The binder covered a stretch of β-sheet and its bordering loops and helix on a NUDIX domain-containing protein from Ignavigranum ruoffiae. Leucines and aromatic rings made the middle of this surface largely nonpolar, while charged and polar side chains lay around it.

Target sequence: MKQTDKIQAREPKEKACGAVLFTRNHEEINYLLIEDQHGTFGFPKGHVEANESEVETALREIEEEVDVRPRLLANFRKVERYILPEKNNAEKENIYFLGEFDQEEIKIQEEEVRHALILPYQACLKYLQFESKKQLLQEANEFLRKNINQLDYL

Starting sequence of the 64-residue minibinder: NLERKEMRRRRKMYRELMKELVKDFQNGIITDEEFEKIFKDIREEEEAALEAMKKEKKKKKKSR

Modelled complex:
Amino acid sequence: MKQTDKIQAREPKEKACGAVLFTRNHEEINYLLIEDQHGTFGFPKGHVEANESEVETALREIEEEVDVRPRLLANFRKVERYILPEKNNAEKENIYFLGEFDQEEIKIQEEEVRHALILPYQACLKYLQFESKKQLLQEANEFLRKNINQLDYL
Amino acid sequence: NLERKEMRRRRKMYRELMKELVKDFQNGIITDEEFEKIFKDIREEEEAALEAMKKEKKKKKKSR
């Protein structure tokens, strides 16, 4: 369904931005997995605020939730969409980048995050409950496998 | 209050247990199978403790 900007004020989309975050330990790539207060595993993200770009939103939300300051990669941007029936069928749109971090300490925002775990790919797949998140991680892992020797950062 | 502080302390304890478990796994000290079992046990214990504290909080409110 297309948006019609020229008719009265448009209903806002529910839009969030975040990233799959990875770190390297010698030859191993590990990912930052978070668990929210409902027991759902996923990746840090949050709502777009006034006049922020998608990248600005992702970086701000990542720092707020897990105190991480990643370097986001160029050429990786994935979109997850679904409908929120309880909000008059508003569209929800989650934008995910891919980012590298090298921080030893993760400091979570306890009100939103229950656990933050740094795990290899196969372990993350076991704990992600939703297929969309598994597919997102699979795409990130494939991107890294193909490009790890020549990453382009934003 | 004391109940809030205890809940925070319990959640911090479980976070530290998980952190240590992941570190042992990453360093090859435990196998995949050991990791899965211990991870499951810690999460189940955490959920049970949180549920028990919620039920106790409800009982105190009702008795007032």
């Amino acid at each position: 369904m297309k948006q019609t900007d020229k008719i009265q004020a448009r209903e806002p989309k529910e839009k969030a931005c975040g990233a799959v975050l990875f770190t390297r330990n010698h030859e191993e790539i590990n990912y930052l997995l978070i668990e929210d207060q409902h027991g759902t595993f996923g990746f840090p993200k949050g709502h777009v605020e006034a006049n922020e770009s998608e990248v600005e939103t992702a970086l701000r939300e990542i720092e707020e939730e897990v105190d991480v300051r990643p370097r986001l990669l160029a050429n990786f941007r994935k979109v997850e969409r679904y409908i929120l029936p309880e909000k008059n069928n508003a569209e929800k749109e989650n934008i995910y980048f891919l980012g590298e971090f090298d921080q030893e300490e993760i400091k979570i925002q306890e009100e939103e995050v229950r656990h933050a775990l740094i795990l290899p790919y196969q372990a993350c797949l076991k704990y992600l409950q939703f297929e969309s998140k598994k597919q997102l991680l699979q795409e990130a892992n494939e991107f890294l496998r193909k490009n790890i020797n020549q990453l382009d950062y934003l | 209050n004391l109940e809030r502080k205890e809940m925070r302390r319990r959640r911090k304890m479980y976070r530290e247990l998980m952190k240590e478990l992941v570190k042992d796994f990453q360093n090859g000290i435990i196998t995949d199978e050991e990791f899965e079992k211990i991870f499951k046990d810690i999460r189940e214990e955490e959920e049970a403790a949180l549920e028990a504290m919620k039920k106790e909080k409800k009982k105190k409110k009702k008795s007032r």

Two binder helices met this surface. The first ran from the target's Glu110 and His115 toward its Leu119 and Pro120, and the second reached from the target's Lys126 and Tyr127, across Phe41, to Glu35 and Arg114. All structures and binding effects described here were computed, and none was measured in a laboratory. Each mutant was made from and compared with the reference, the best design up to that point, beginning with the starting sequence.

## Mutant 1: R15M

The R15M mutant was assessed, and its predicted binding was weaker than that of the reference. In the binder's first helix, Arg15 had lain against the target's Ile108, Glu110 and His115, forming a salt bridge with Glu110. The mutant could not be placed reliably on the target, plausibly because methionine offered length without the positive charge.

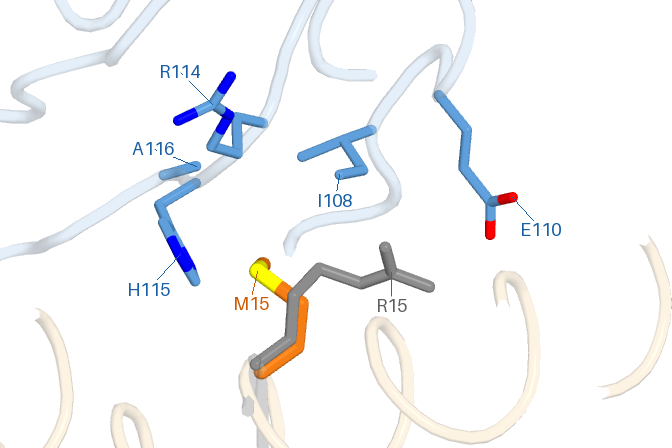
R15M overlaid on the reference pose, with the old side chain gray, the new one orange, and target residues including Ile108, Glu110 and His115 blue. Throughout, dashed lines are the polar contacts of just the one model drawn; some don't hold up in repeat predictions, and the text doesn't count them.

## Mutant 2: F25H

In the F25H mutant, predicted recognition of the target was poorer than in the reference. Phe25 of the first helix had rested on the target's Pro120, whereas histidine yielded no dependable model of the complex. Its smaller, more polar ring was probably a poorer match for the hydrocarbon face of proline.

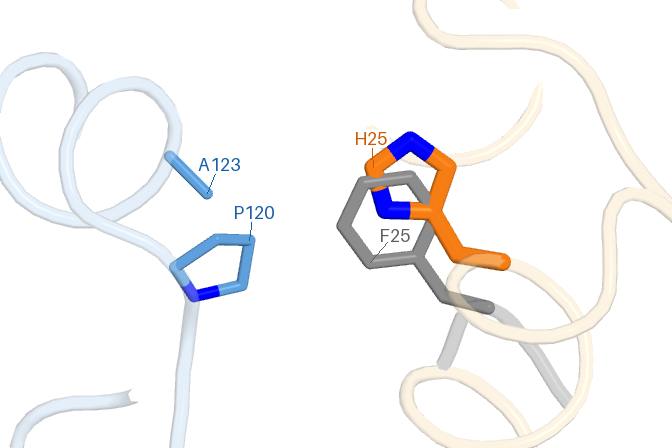
F25H beside the target's Pro120 and Ala123.

## Mutant 3: V22L

Engineered into the reference, the V22L mutation was predicted to loosen binding. Val22 of the first helix had met the target's Leu119, and the mutant's position on the target was uncertain. Both side chains are nonpolar, so leucine's extra bulk or different branching may have spoiled the fit.

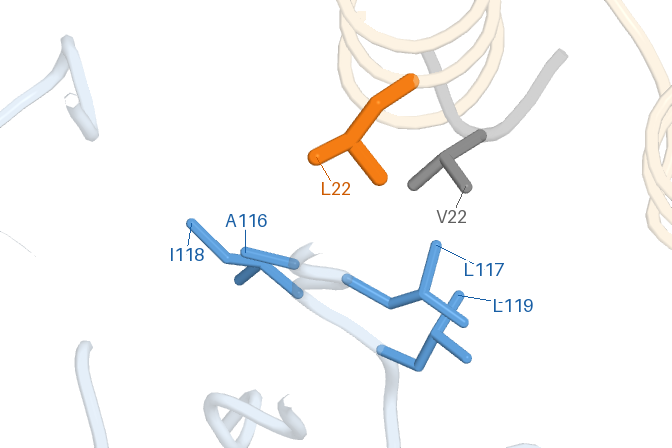
V22L against target residues Ala116 through Leu119.

## Mutant 4: E46Y

With E46Y, the binder was expected to be a looser partner for the target. Glu46, in the second helix, had formed a hydrogen bond to the target's His115. No convincing complex emerged with tyrosine, whose bulky ring may have been unable to present its hydroxyl where the carboxylate had been.

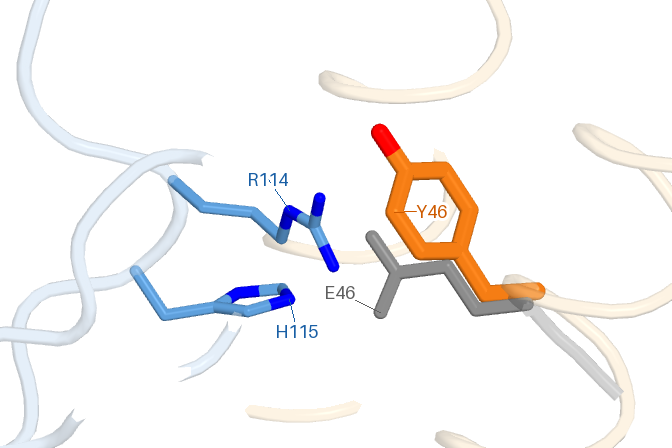
E46Y overlaid on the reference pose, near the target's Arg114 and His115.

## Mutant 5: R15F

The computed binding of the R15F mutant was weaker than the reference's. Phenylalanine could in principle have covered the target's Ile108, as the binder's Arg15 had, but could not form a salt bridge with Glu110. As with methionine, the binding mode was unresolved, suggesting that nonpolar surface alone was insufficient here.

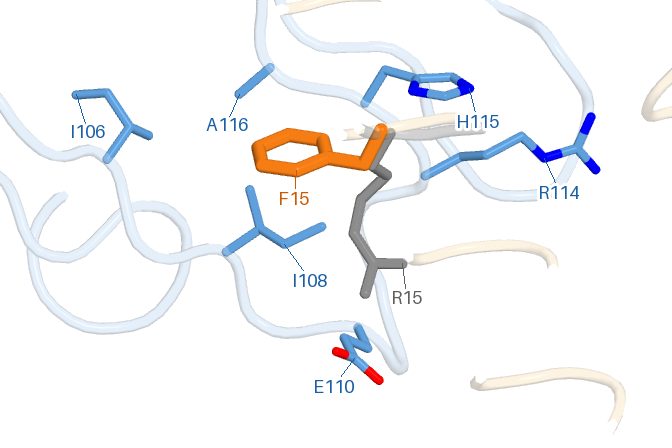
R15F overlaid on the reference pose, among the target's Ile108, Glu110 and His115.

## Mutant 6: E46M

Modelled recognition of the target was poorer in the E46M mutant than in the reference. Methionine kept a flexible chain at binder position 46 but lacked the carboxylate that had bonded to the target's His115. That loss was a likely cause, although the complex was too uncertain to show new contacts.

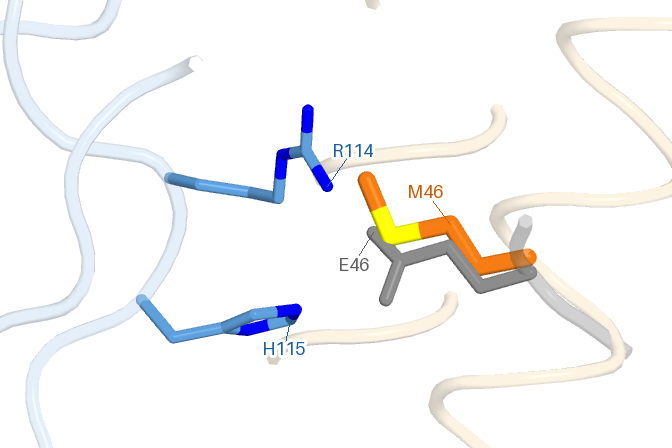
E46M overlaid on the reference pose, beside the target's Arg114 and His115.

## Mutant 7: M18Y

Introduced into the reference, M18Y loosened predicted binding. Met18 of the first helix had leaned on the target's His115, and the mutant had no well-defined placement. A rigid tyrosine ring perhaps could not adapt to a space that suited pliable methionine.

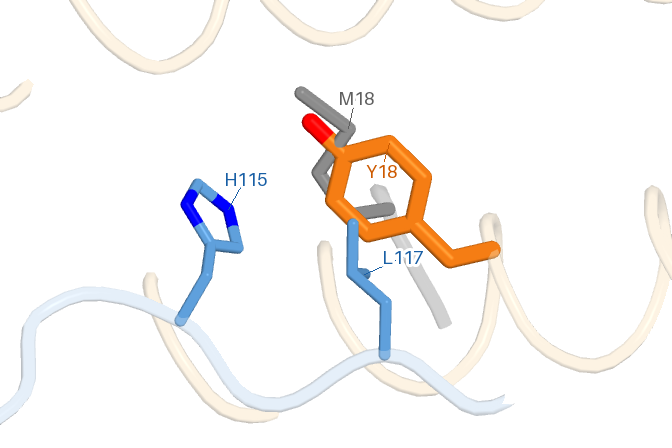
M18Y near the target's His115 and Leu117.

## Mutant 8: E46H

E46H made the binder a looser partner in the prediction. Histidine can form hydrogen bonds, but no trustworthy model showed it replacing the bond from the binder's Glu46 to the target's His115. Taken with tyrosine and methionine, the result suggested a preference for glutamate's charge or geometry.

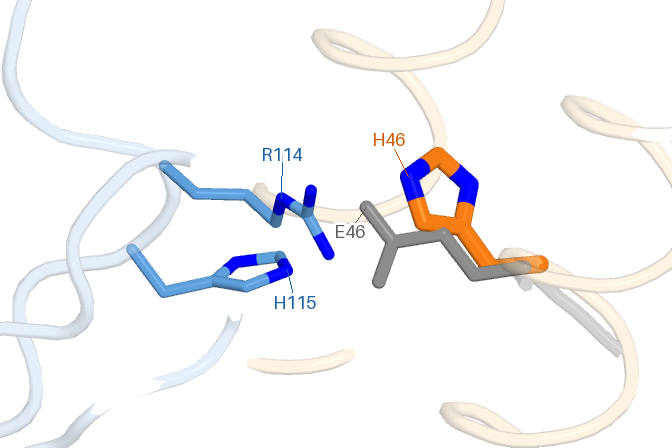
E46H overlaid on the reference pose, with the target's Arg114 and His115.

## Mutant 9: Y14F

The Y14F mutant was assessed, and its predicted binding was stronger than that of the reference. At position 14 of the first helix, either ring only grazed the target's His115. Elsewhere, the binder's Arg43 gained a hydrogen bond to the target's Gly39 backbone, and the binder's Glu46 settled against His115. Removing the hydroxyl may therefore have helped indirectly, by adjusting how the helices sat. This mutant became the reference.

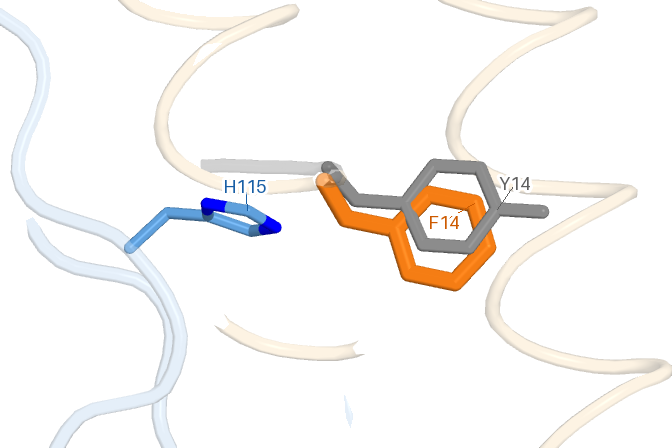
Y14F near the target's His115.

## Mutant 10: E36M

In the E36M mutant, predicted recognition was far poorer than in the reference. Glu36 of the second helix had lain along the target's Lys126 and formed a salt bridge with it. The mutant found no reliable position on the target, consistent with that charge pair having anchored one edge of the interface.

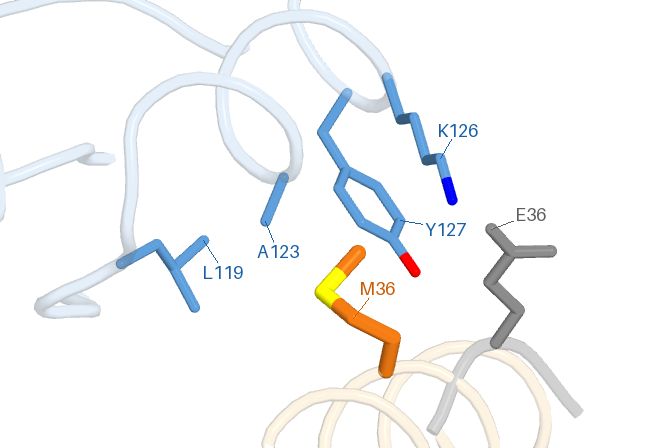
E36M beside the target's Ala123, Lys126 and Tyr127.

## Mutant 11: F14L

Engineered into the reference, F14L was predicted to loosen binding greatly. The binder's Phe14 had only brushed the target's His115, yet leucine left the whole arrangement in doubt. Target contacts did not explain so large an effect. The aromatic ring may have supported the binder's own fold.

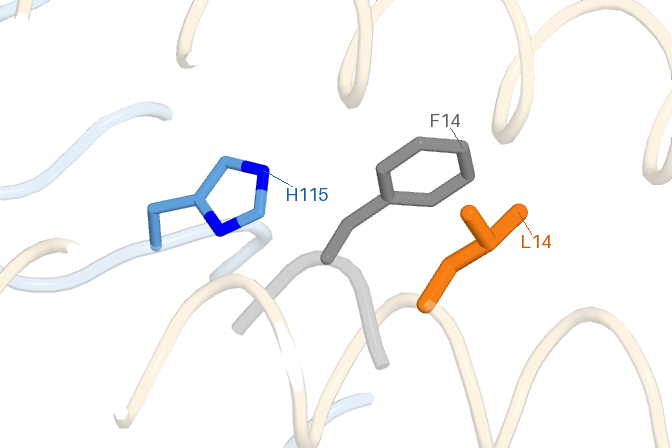
F14L with the target's His115.

## Mutant 12: E47P

With E47P, the binder was expected to be a much looser partner. Glu47 of the second helix had formed a salt bridge with the target's Arg114, while lying near the like-charged target Glu35. Proline gave no credible complex. Any relief of repulsion was probably outweighed by losing the bridge and disturbing the helix, since proline lacks a backbone amide hydrogen.

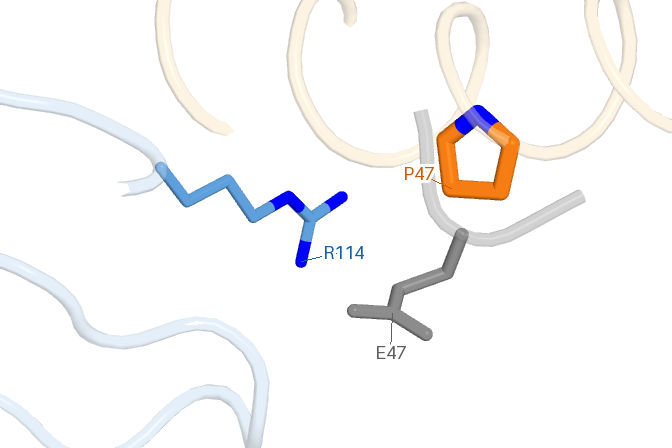
E47P near the target's Arg114.

## Mutant 13: Q26R

The computed binding of the Q26R mutant was stronger than the reference's. Gln26 of the first helix had hydrogen-bonded to the backbone of the target's Ile118, and arginine instead lay against that residue. The binder's Phe25 gained contact with target Ala123, while its Phe35 lost target Leu119. The binder's Arg43 and Glu47 also drew away from like charges on the target. Arginine's long chain may have improved the packing, and Q26R joined Y14F in the reference.

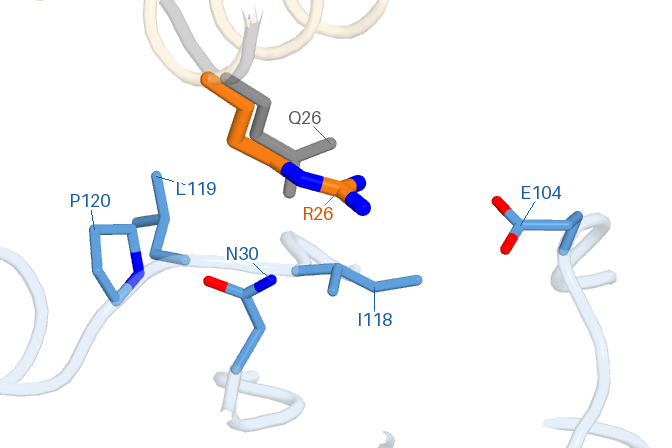
Q26R among the target's Asn30, Glu104 and Ile118.

## Mutant 14: F25Y

In the F25Y mutant, predicted recognition was about equal to that of the reference. The binder's ring kept its contacts with the target's Leu119 and Pro120 but lost Ala123, while the binder's Phe35 regained Leu119. The site seemed to tolerate a hydroxyl on a six-membered ring, and the reference kept Phe25.

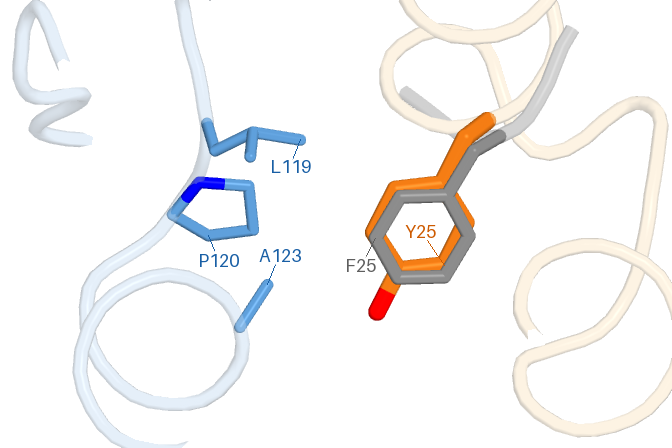
F25Y against the target's Leu119, Pro120 and Ala123.

## Mutant 15: F35L

Introduced into the reference, F35L loosened modelled binding. At position 35 of the second helix, leucine touched the target's Tyr127 as phenylalanine had. The binder's Asp32 gained a salt bridge to target Lys126, and its Arg26 a hydrogen bond to the target's Ile118 backbone. However, the binder's Arg43 lost its hold on target Gly39 and Phe41, suggesting that the smaller side chain let the helix shift.

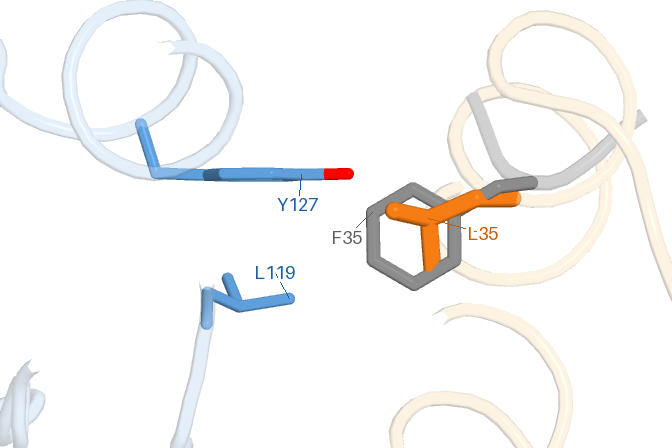
F35L beside the target's Leu119 and Tyr127.

## Mutant 16: F35H

F35H was predicted to make the binder a much looser partner. Histidine kept the contact with the target's Tyr127 and added a hydrogen bond to it. Despite further new contacts, the binder's Phe25 left the target's Leu119 and Pro120 for Lys126, and its Arg15 no longer packed against target Glu110. A polar ring here apparently cost more in displaced packing than its hydrogen bond repaid.

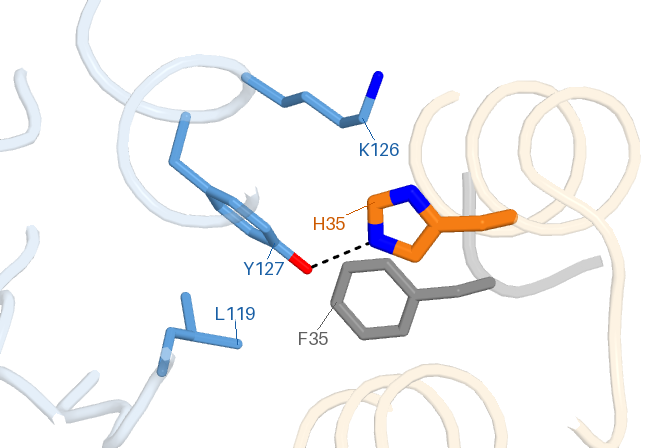
F35H among the target's Leu119, Lys126 and Tyr127.

## Mutant 17: K19Q

The K19Q mutant was assessed, and its predicted binding was stronger than that of the reference. Lys19 of the first helix had paired with the target's Glu105 in the starting design but had no steady partner in the reference. Glutamine formed a hydrogen bond to the target's Ala116 backbone, where a shorter, neutral amide probably fitted better. The binder's Arg26 also bonded to the target's Ile118 backbone, and its Met18 and Phe35 reached target Leu117 and Leu119, respectively, although its Phe25 lost target Ala123. The mutation was kept.

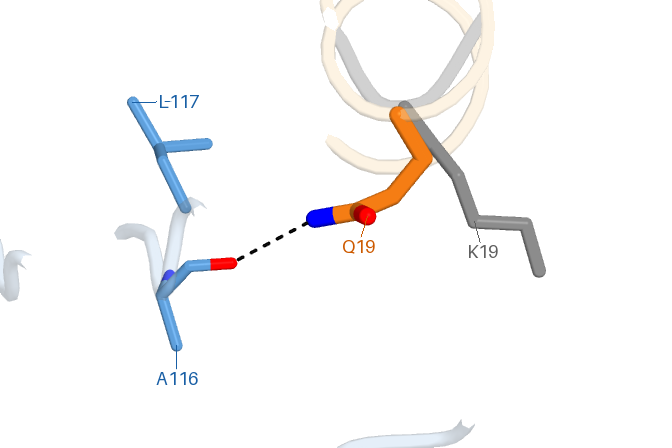
K19Q beside the target's Ala116 and Leu117.

## What the predictions favored

The best design was Y14F+K19Q+Q26R, with a confidently modelled interface and far better predicted binding than the starting design.

Final sequence: NLERKEMRRRRKMFRELMQELVKDFRNGIITDEEFEKIFKDIREEEEAALEAMKKEKKKKKKSR

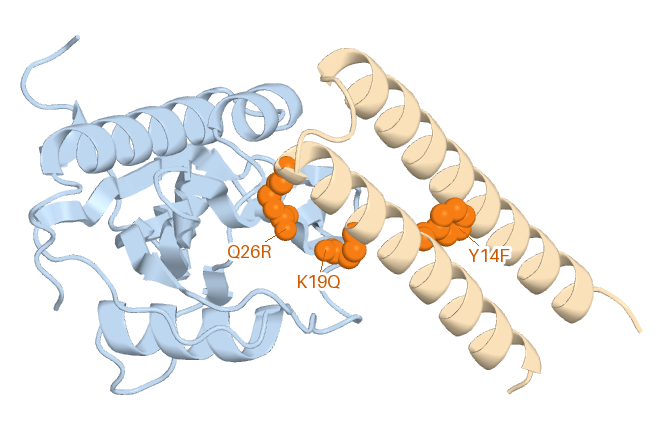
The final complex, with the target pale blue, the binder pale orange, and the side chains of Y14F+K19Q+Q26R as orange spheres.

The predictions favored a nonpolar center, with the binder's Met18, Val22, Phe25, Phe35 and Phe39 covering the target's Phe41, Leu117, Leu119, Pro120 and Tyr127. Tyrosine served about as well at binder position 25, and phenylalanine did best at position 14 despite scarcely meeting the target. Alongside this center, the binder's Gln19 and Arg26 supplied hydrogen bonds to the backbone of the target's strand.

Around the rim, the models favored complementary polar groups: binder Arg15 for target Glu110, binder Glu36 for target Lys126, binder Glu46 for target His115, and binder Glu47 for target Arg114. The binder's Arg43 paired with target Glu35, though like Phe39 it was never mutated. The predictions argued against replacing the tested rim charges with neutral side chains, enlarging binder residues 18 or 22, and placing histidine at 25 or 35, leucine at 14 or 35, or proline at 47.